The target was a fatty acid synthase-like protein from Wasmannia auropunctata, possibly a single domain of it.

Target sequence: LDNHILAYRRYYCHKDKSYIILGGLGGFGLELTDWLIFRGARNVVLISRTGIKNGYQRMKVQLWKSYGVNVLIIKDIDVANIQDCEYLLRTAEKEGPVDAIFNLGVVLKDSVLKNQTAETFAESF

Starting minibinder: SPLLTDKESYKAIVEAYAEGFALIYDYVEGREISKEELIERVRKVFDESLRENNFSEEHKKVLKAFEEQLVRAVRNIN

A model of the two together, with the target as the first chain:
Amino acid sequence: LDNHILAYRRYYCHKDKSYIILGGLGGFGLELTDWLIFRGARNVVLISRTGIKNGYQRMKVQLWKSYGVNVLIIKDIDVANIQDCEYLLRTAEKEGPVDAIFNLGVVLKDSVLKNQTAETFAESF
Amino acid sequence: SPLLTDKESYKAIVEAYAEGFALIYDYVEGREISKEELIERVRKVFDESLRENNFSEEHKKVLKAFEEQLVRAVRNIN
Repeated sequence: LDNHILAYRRYYCHKDKSYIILGGLGGFGLELTDWLIFRGARNVVLISRTGIKNGYQRMKVQLWKSYGVNVLIIKDIDVANIQDCEYLLRTAEKEGPVDAIFNLGVVLKDSVLKNQTAETFAESF
Repeated sequence: SPLLTDKESYKAIVEAYAEGFALIYDYVEGREISKEELIERVRKVFDESLRENNFSEEHKKVLKAFEEQLVRAVRNIN
């Protein structure tokens, strides 16, 4: 009668693809990574300016790895720099074809996001 | 109802964002509705989150900023 229960139509993550999260070790980044893993993601690439800085971040990363998730943390990416973006994409592709890129940093600085430039994009980190 | 803690707010905001993103992803794959309808569905996800959760004023601004990021992304789809 209700065949829509089996057709859970929302975004499904693919275990063989990679998911890039800019700002991935921030509070929102940790929550989004949980969500992606719940939806099947098994290769996640977290971009962070500082890397792991506290015990909670370390615990979350260790927990995900214990589930068999491949977690890659990359520091020092300047997304306004095309060479850094190319490096990021090539590095992530080694873990699997990139399926999505989530930019969490842009939102927190300014509620008006009408015109993004490479410089505006980079400021969100 | 009491204000959400920071962790509860982050979780609720990310859930709305992820659901909105999932709608966009499905749209790109299927192209079964108009962009205008997609924007309305995305906004509805965030409106429901705002209605269901007692966010601080600071977190309401963050929620709105994520909504507008997704709406802008829809408008930029080729």

All structures and binding effects described here were computed, not measured.

Round 1 tried F21L+Q69R. Binder Phe21 had rested against target Ala100 and Phe102, while Gln69 touched target Val107 and hydrogen-bonded to the Asn103 backbone. Predicted target engagement fell sharply relative to the start, which remained the working design. No reliable pose emerged; losing either the aromatic ring or the hydrogen bond could have been responsible.

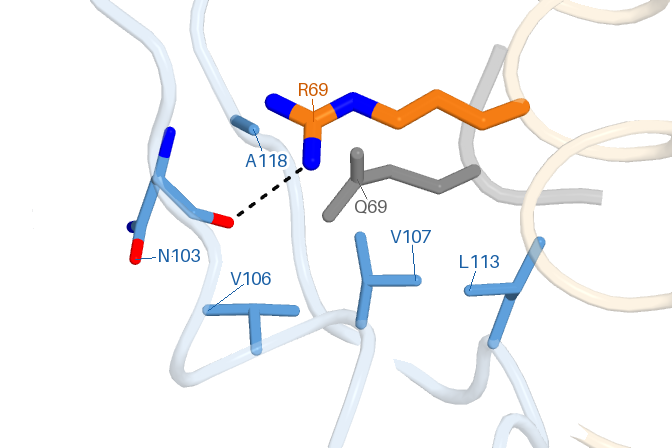
Q69R near target Asn103, Val106 and Val107, with the old side chain gray, the new one orange and target residues blue. The close-ups each come from a single predicted structure, whose polar contacts are dashed; the text follows the consensus of the predictions, so the two can differ.

Round 2 tried I13Y+F66Y. Both original residues had contacted target Phe28, and Phe66 also reached target Leu104 and Val107. According to the model, the pair likely diminished binding greatly. The binder could not be placed with confidence, perhaps because larger, hydroxyl-bearing side chains suited this hydrophobic patch poorly.

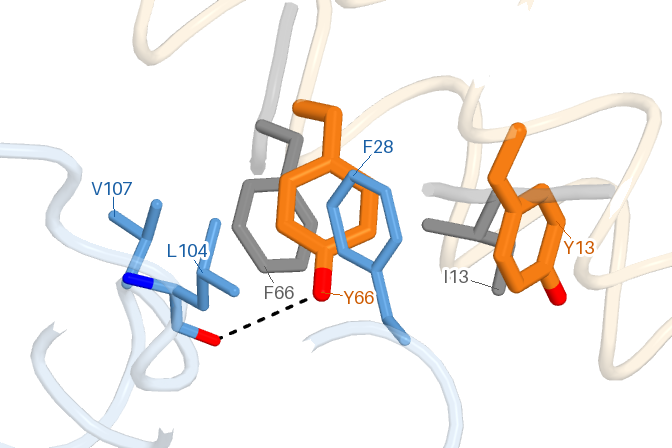
I13Y+F66Y with target Phe28, Leu104 and Val107.

Round 3 made I13S alone, replacing an isoleucine that lay against target Phe28. The computed verdict was detrimental. Ser13 only grazed that ring, the pose shifted, and binder Phe66 lost target Leu104, suggesting that isoleucine helped seat the binder.

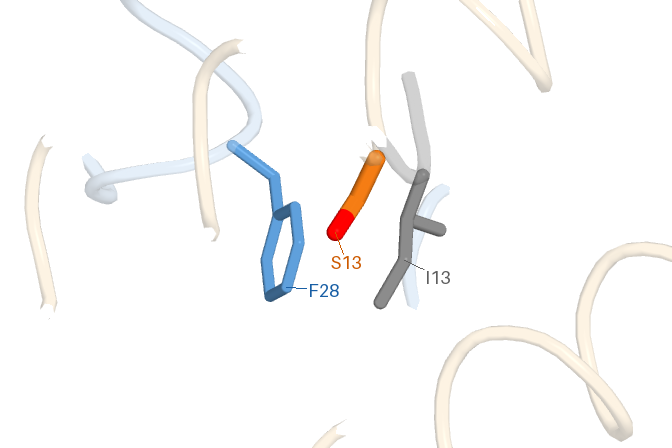
I13S beside target Phe28.

Round 4 tried I13S+R72K, pairing the same mutation opposite target Phe28 with one at an arginine lacking any stable target contact. Predicted engagement was reduced relative to the working design. The pose moved, Ser13 again hardly reached Phe28, and Lys72 found no steady partner, so the serine probably explained the loss.

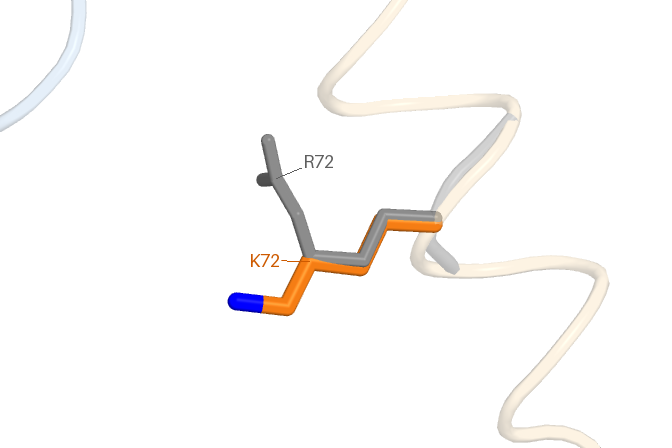
R72K, with the old binder overlaid on the new pose and no target residue near enough to draw.

Round 5 made V62S in helix 3, where valine had contacted target Phe28 and Leu108. The model indicated that this likely enhanced binding, and the variant became the working design. Ser62 only brushed Phe28, so the contacts did not explain the gain.

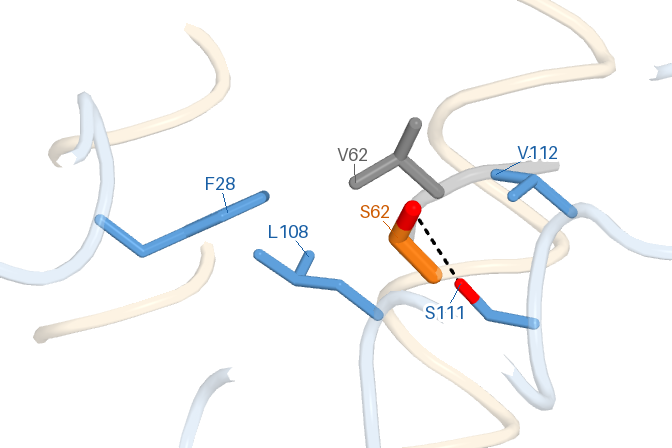
V62S with target Phe28, Leu108, Ser111 and Val112.

Round 6 tried V14T+F66M. Val14 had sat against target Phe28, Glu31 and Leu32, and Phe66 against target Phe28, Leu104 and Val107. The prediction was strongly detrimental. In a shifted pose, Thr14 lost Phe28 and Met66 lost Val107, which suggested poorer hydrophobic packing from either or both.

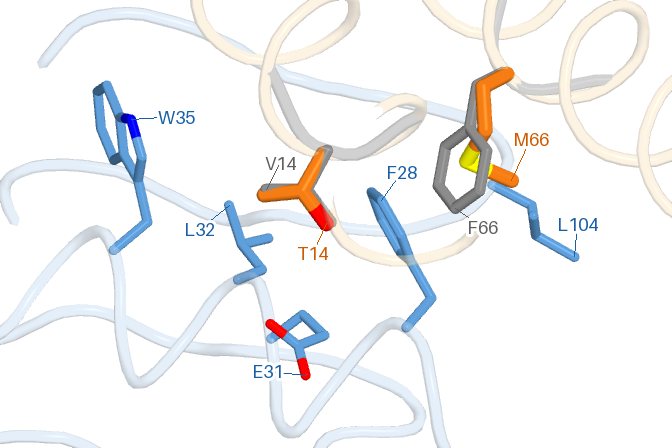
V14T+F66M near target Phe28, Glu31, Leu32 and Leu104, with the old binder overlaid on the new pose.

Round 7 tried A22I+F66V. Ala22 had no persistent contact in the working design, whereas Phe66 covered target Phe28, Leu104 and Val107. Modelled engagement was greatly reduced, with no dependable pose. Valine may have been too small to replace the ring, though crowding by Ile22 was also possible.

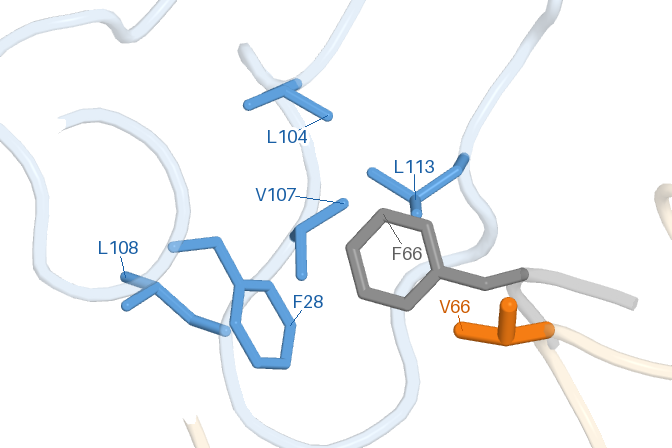
F66V with target Phe28, Leu104 and Val107.

Round 8 introduced Y10F+V14F in helix 1. Tyr10 had lain over target Gly27 and Phe28, and Val14 against target Phe28, Glu31 and Leu32. By the model's account, binding likely weakened severely. No convincing complex formed, possibly because phenylalanine overfilled the space at position 14, although the lost hydroxyl was not tested separately.

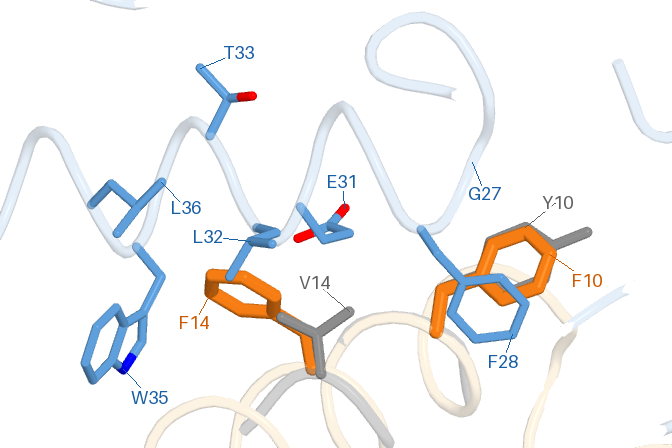
Y10F+V14F overlaid on the earlier pose, near target Gly27, Phe28, Glu31 and Leu32.

Round 9 made K7R. The lysine had formed a salt bridge with target Glu31 and a hydrogen bond to target Tyr56. The computed effect was inconsequential, and Lys7 stayed. Arg7 leaned on Tyr56 in an altered pose, perhaps compensating for the lost polar contacts.

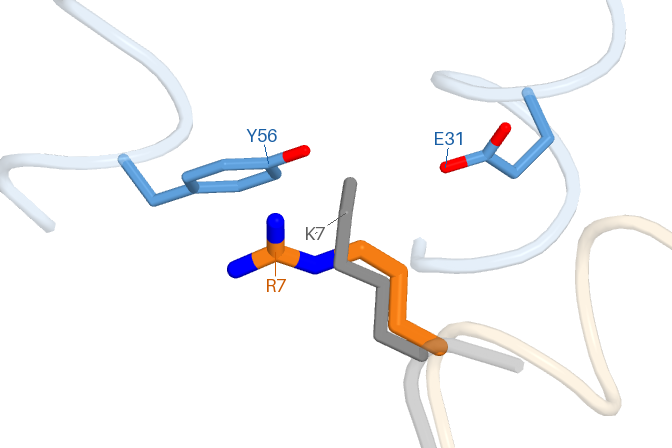
K7R with target Glu31 and Tyr56.

Round 10 tried A18V+Y25K. Ala18 had touched target Trp35, and Tyr25 had lain against target Asp99 and hydrogen-bonded to it. Predicted engagement was comparable to that of the working design, which was retained. Val18 kept Trp35, Lys25 met target Tyr11 instead of Asp99, and binder Phe21 lost target Ala100 as the pose moved. Gains and losses may have cancelled.

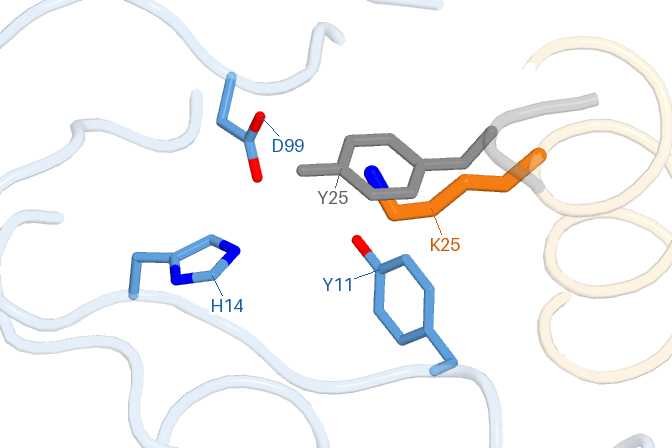
Y25K with target Tyr11, His14 and Asp99.

Round 11 made F21Y, adding a hydroxyl to the ring that contacted target Ala100 and Phe102. The model suggested that this likely diminished binding. In a shifted pose, Tyr21 kept Phe102 but traded Ala100 for target Val112 and Leu113, and binder Ile24 also reached Leu113. The original nonpolar site probably accommodated the hydroxyl poorly.

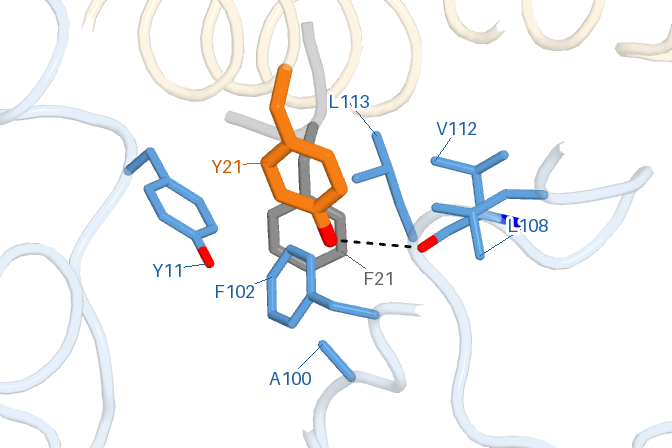
F21Y with target Ala100, Phe102, Val112 and Leu113.

Round 12 tried Y25R+V28K. Tyr25 had hydrogen-bonded to target Asp99, while binder Val28 had no lasting contact. The predicted verdict was beneficial, and both mutations entered the working design. The pose shifted, Arg25 formed a salt bridge with Asp99, and Lys28 lay against target Phe125 and hydrogen-bonded to its backbone. Either the charge pairing or the added contact could have helped.

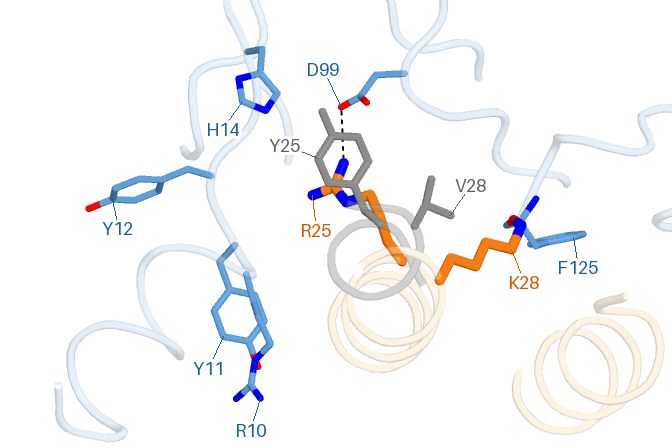
Y25R+V28K with target Tyr11, Asp99 and Phe125.

Round 13 tried Y17M+Q69I. Tyr17 had rested on target Phe102 and Leu104, and Gln69 had hydrogen-bonded to the target's Asn103 backbone. Computed engagement dropped far below that of the working design, and the binder's placement was uncertain. Isoleucine's side chain could not make that bond and methionine lacked the ring, so both were plausible causes.

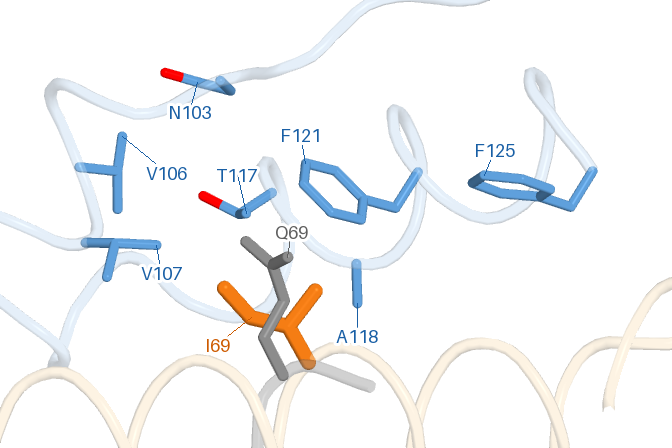
Q69I with target Asn103, Val106 and Val107.

Round 14 introduced F66K+L70Y in helix 3. Phe66 had contacted target Phe28, Leu104 and Val107, and Leu70 had touched target Phe125. From the model's output, binding was likely much weaker. No trustworthy pose was found. Burying a lysine charge among hydrophobic residues was probably costly, and the bulkier Tyr70 may have contributed.

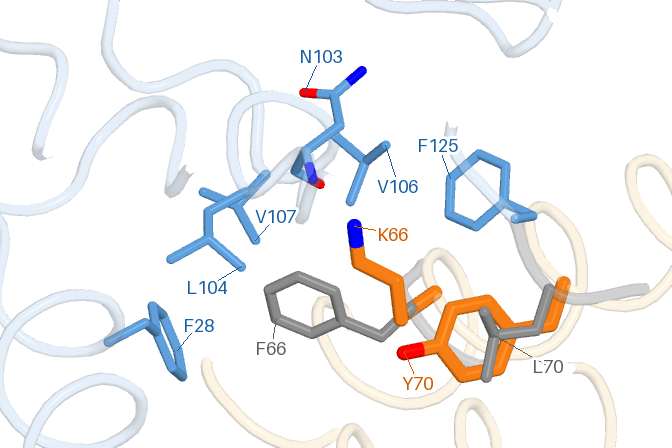
F66K+L70Y overlaid on the earlier pose, near target Phe28, Leu104, Val107 and Phe125.

Round 15 tried K11Y+Y17K. Binder Lys11 had only skimmed target Glu31, whereas Tyr17 sat against target Phe102 and Leu104. The pair was predicted to be highly detrimental and gave no well-defined complex. Replacing a ring with a charge on that nonpolar surface seemed the likelier cause, though it was not isolated.

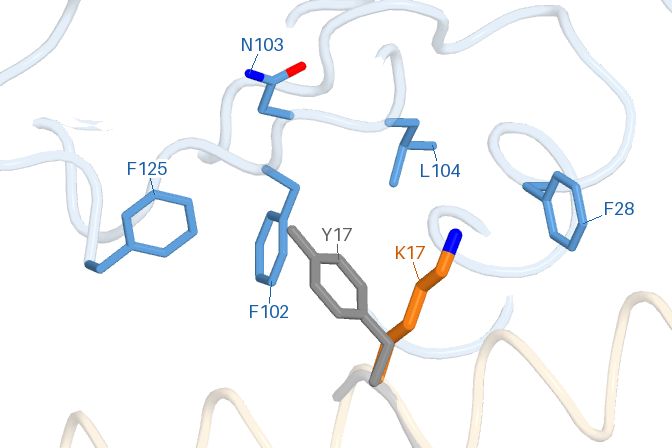
Y17K overlaid on the earlier pose, near target Phe28, Phe102 and Leu104.

Round 16 tried K7M+N76L. Lys7 had hydrogen-bonded to target Tyr56, and Asn76 had no regular partner. Modelled engagement was reduced relative to the working design. Met7 touched Tyr56 and Leu76 reached target Ala122; binder Ile24 and Arg25 gained target Phe125, and binder Leu70 gained target Phe121. Losing the lysine's charge or hydrogen bond may have outweighed the extra packing.

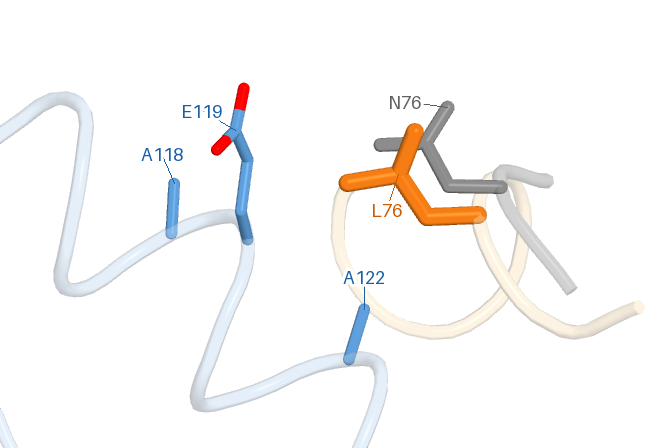
N76L with target Ala118, Glu119 and Ala122.

Round 17 tried Y10K+A18M. Tyr10 had covered target Gly27 and Phe28, and Ala18 had reached only target Trp35. The model indicated that the pair likely enhanced binding, and both were carried forward. Lys10 kept the tyrosine's partners, while Met18 spanned target Tyr11, Leu32, Trp35 and Phe102. The pose moved, and binder Val14 lost Phe28. The long, flexible methionine plausibly filled a hydrophobic hollow, but neither mutation was tested alone.

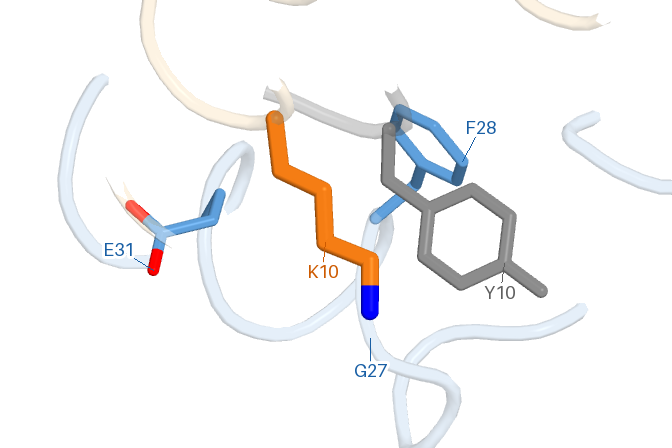
Y10K with target Gly27, Phe28 and Glu31.

Round 18 made Q69E, replacing the amide that hydrogen-bonded to the target's Asn103 backbone. The computed verdict was neutral, and Gln69 stayed. Glu69 rested against target Val107 in a shifted pose, suggesting that the hydrogen bond was dispensable here.

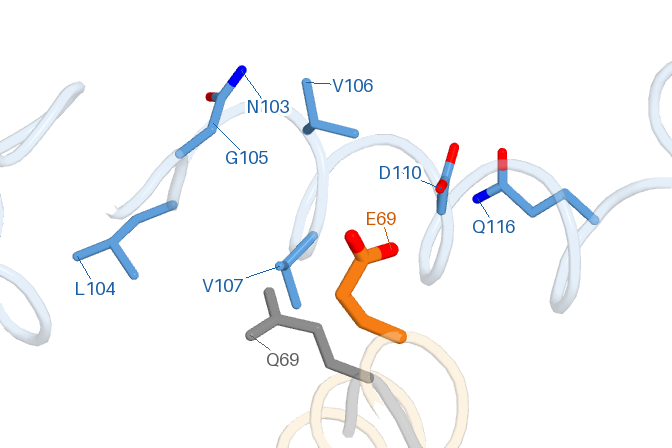
Q69E with target Asn103, Val106 and Val107.

Round 19 tried E15F+M18E. Glu15 had made glancing contact with target Trp35, and Met18 had nestled among target Tyr11, Leu32, Trp35 and Phe102. Predicted engagement fell steeply relative to the working design. No credible pose remained, probably because a carboxylate suited that hydrophobic hollow poorly, although Phe15 could have contributed.

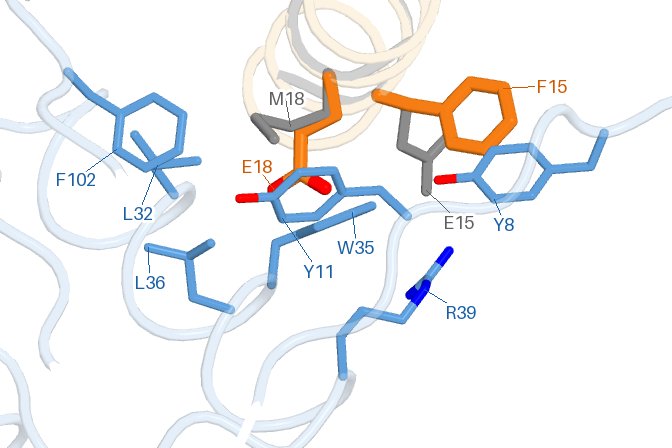
E15F+M18E overlaid on the earlier pose, near target Tyr11, Leu32, Trp35 and Phe102.

The best design overall came from round 17 and carried Y10K+A18M+Y25R+V28K+V62S. It was predicted to bind far better than the start, with a confidently modelled interface.

Final sequence: SPLLTDKESKKAIVEAYMEGFALIRDYKEGREISKEELIERVRKVFDESLRENNFSEEHKKSLKAFEEQLVRAVRNIN

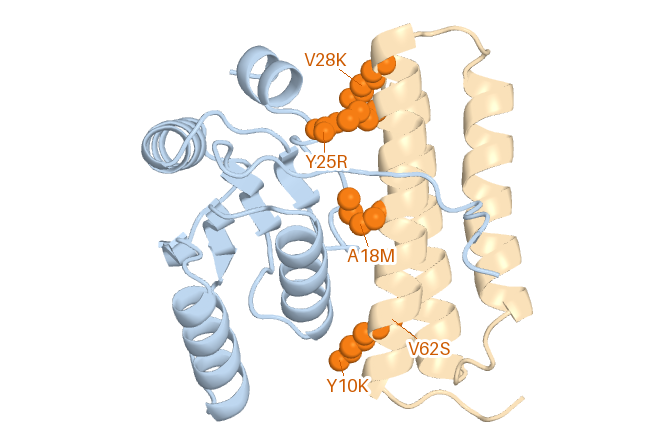
The final complex, with the target pale blue, the binder pale orange and side chains that differ from the start as orange spheres.

Overall, the predictions favored a hydrophobic binder face with charged ends. Ile13 and Phe66 met target Phe28, Val14 and Met18 met target Leu32 and Trp35, and Tyr17, Met18 and Phe21 gathered around target Phe102. The preferred side chains were aliphatic at 13 and 14, long and nonpolar at 18, and aromatic at 17, 21 and 66, although of these only 13 and 21 were mutated alone. At the ends, Lys7 and Arg25 paired with target Glu31 and Asp99, respectively. Position 62 favored serine over valine, while position 7 tolerated arginine, 10 lysine and 69 glutamate. Lys28 arrived with Arg25 but was absent from the final interface.

The predictions disfavored serine at binder position 13 and a hydroxyl on the ring at 21. With the caution due to paired mutations, they also argued against replacing Phe66, putting large rings at 13 or 14, removing the positive charge at 7, and placing a charge at 17, 18 or 66.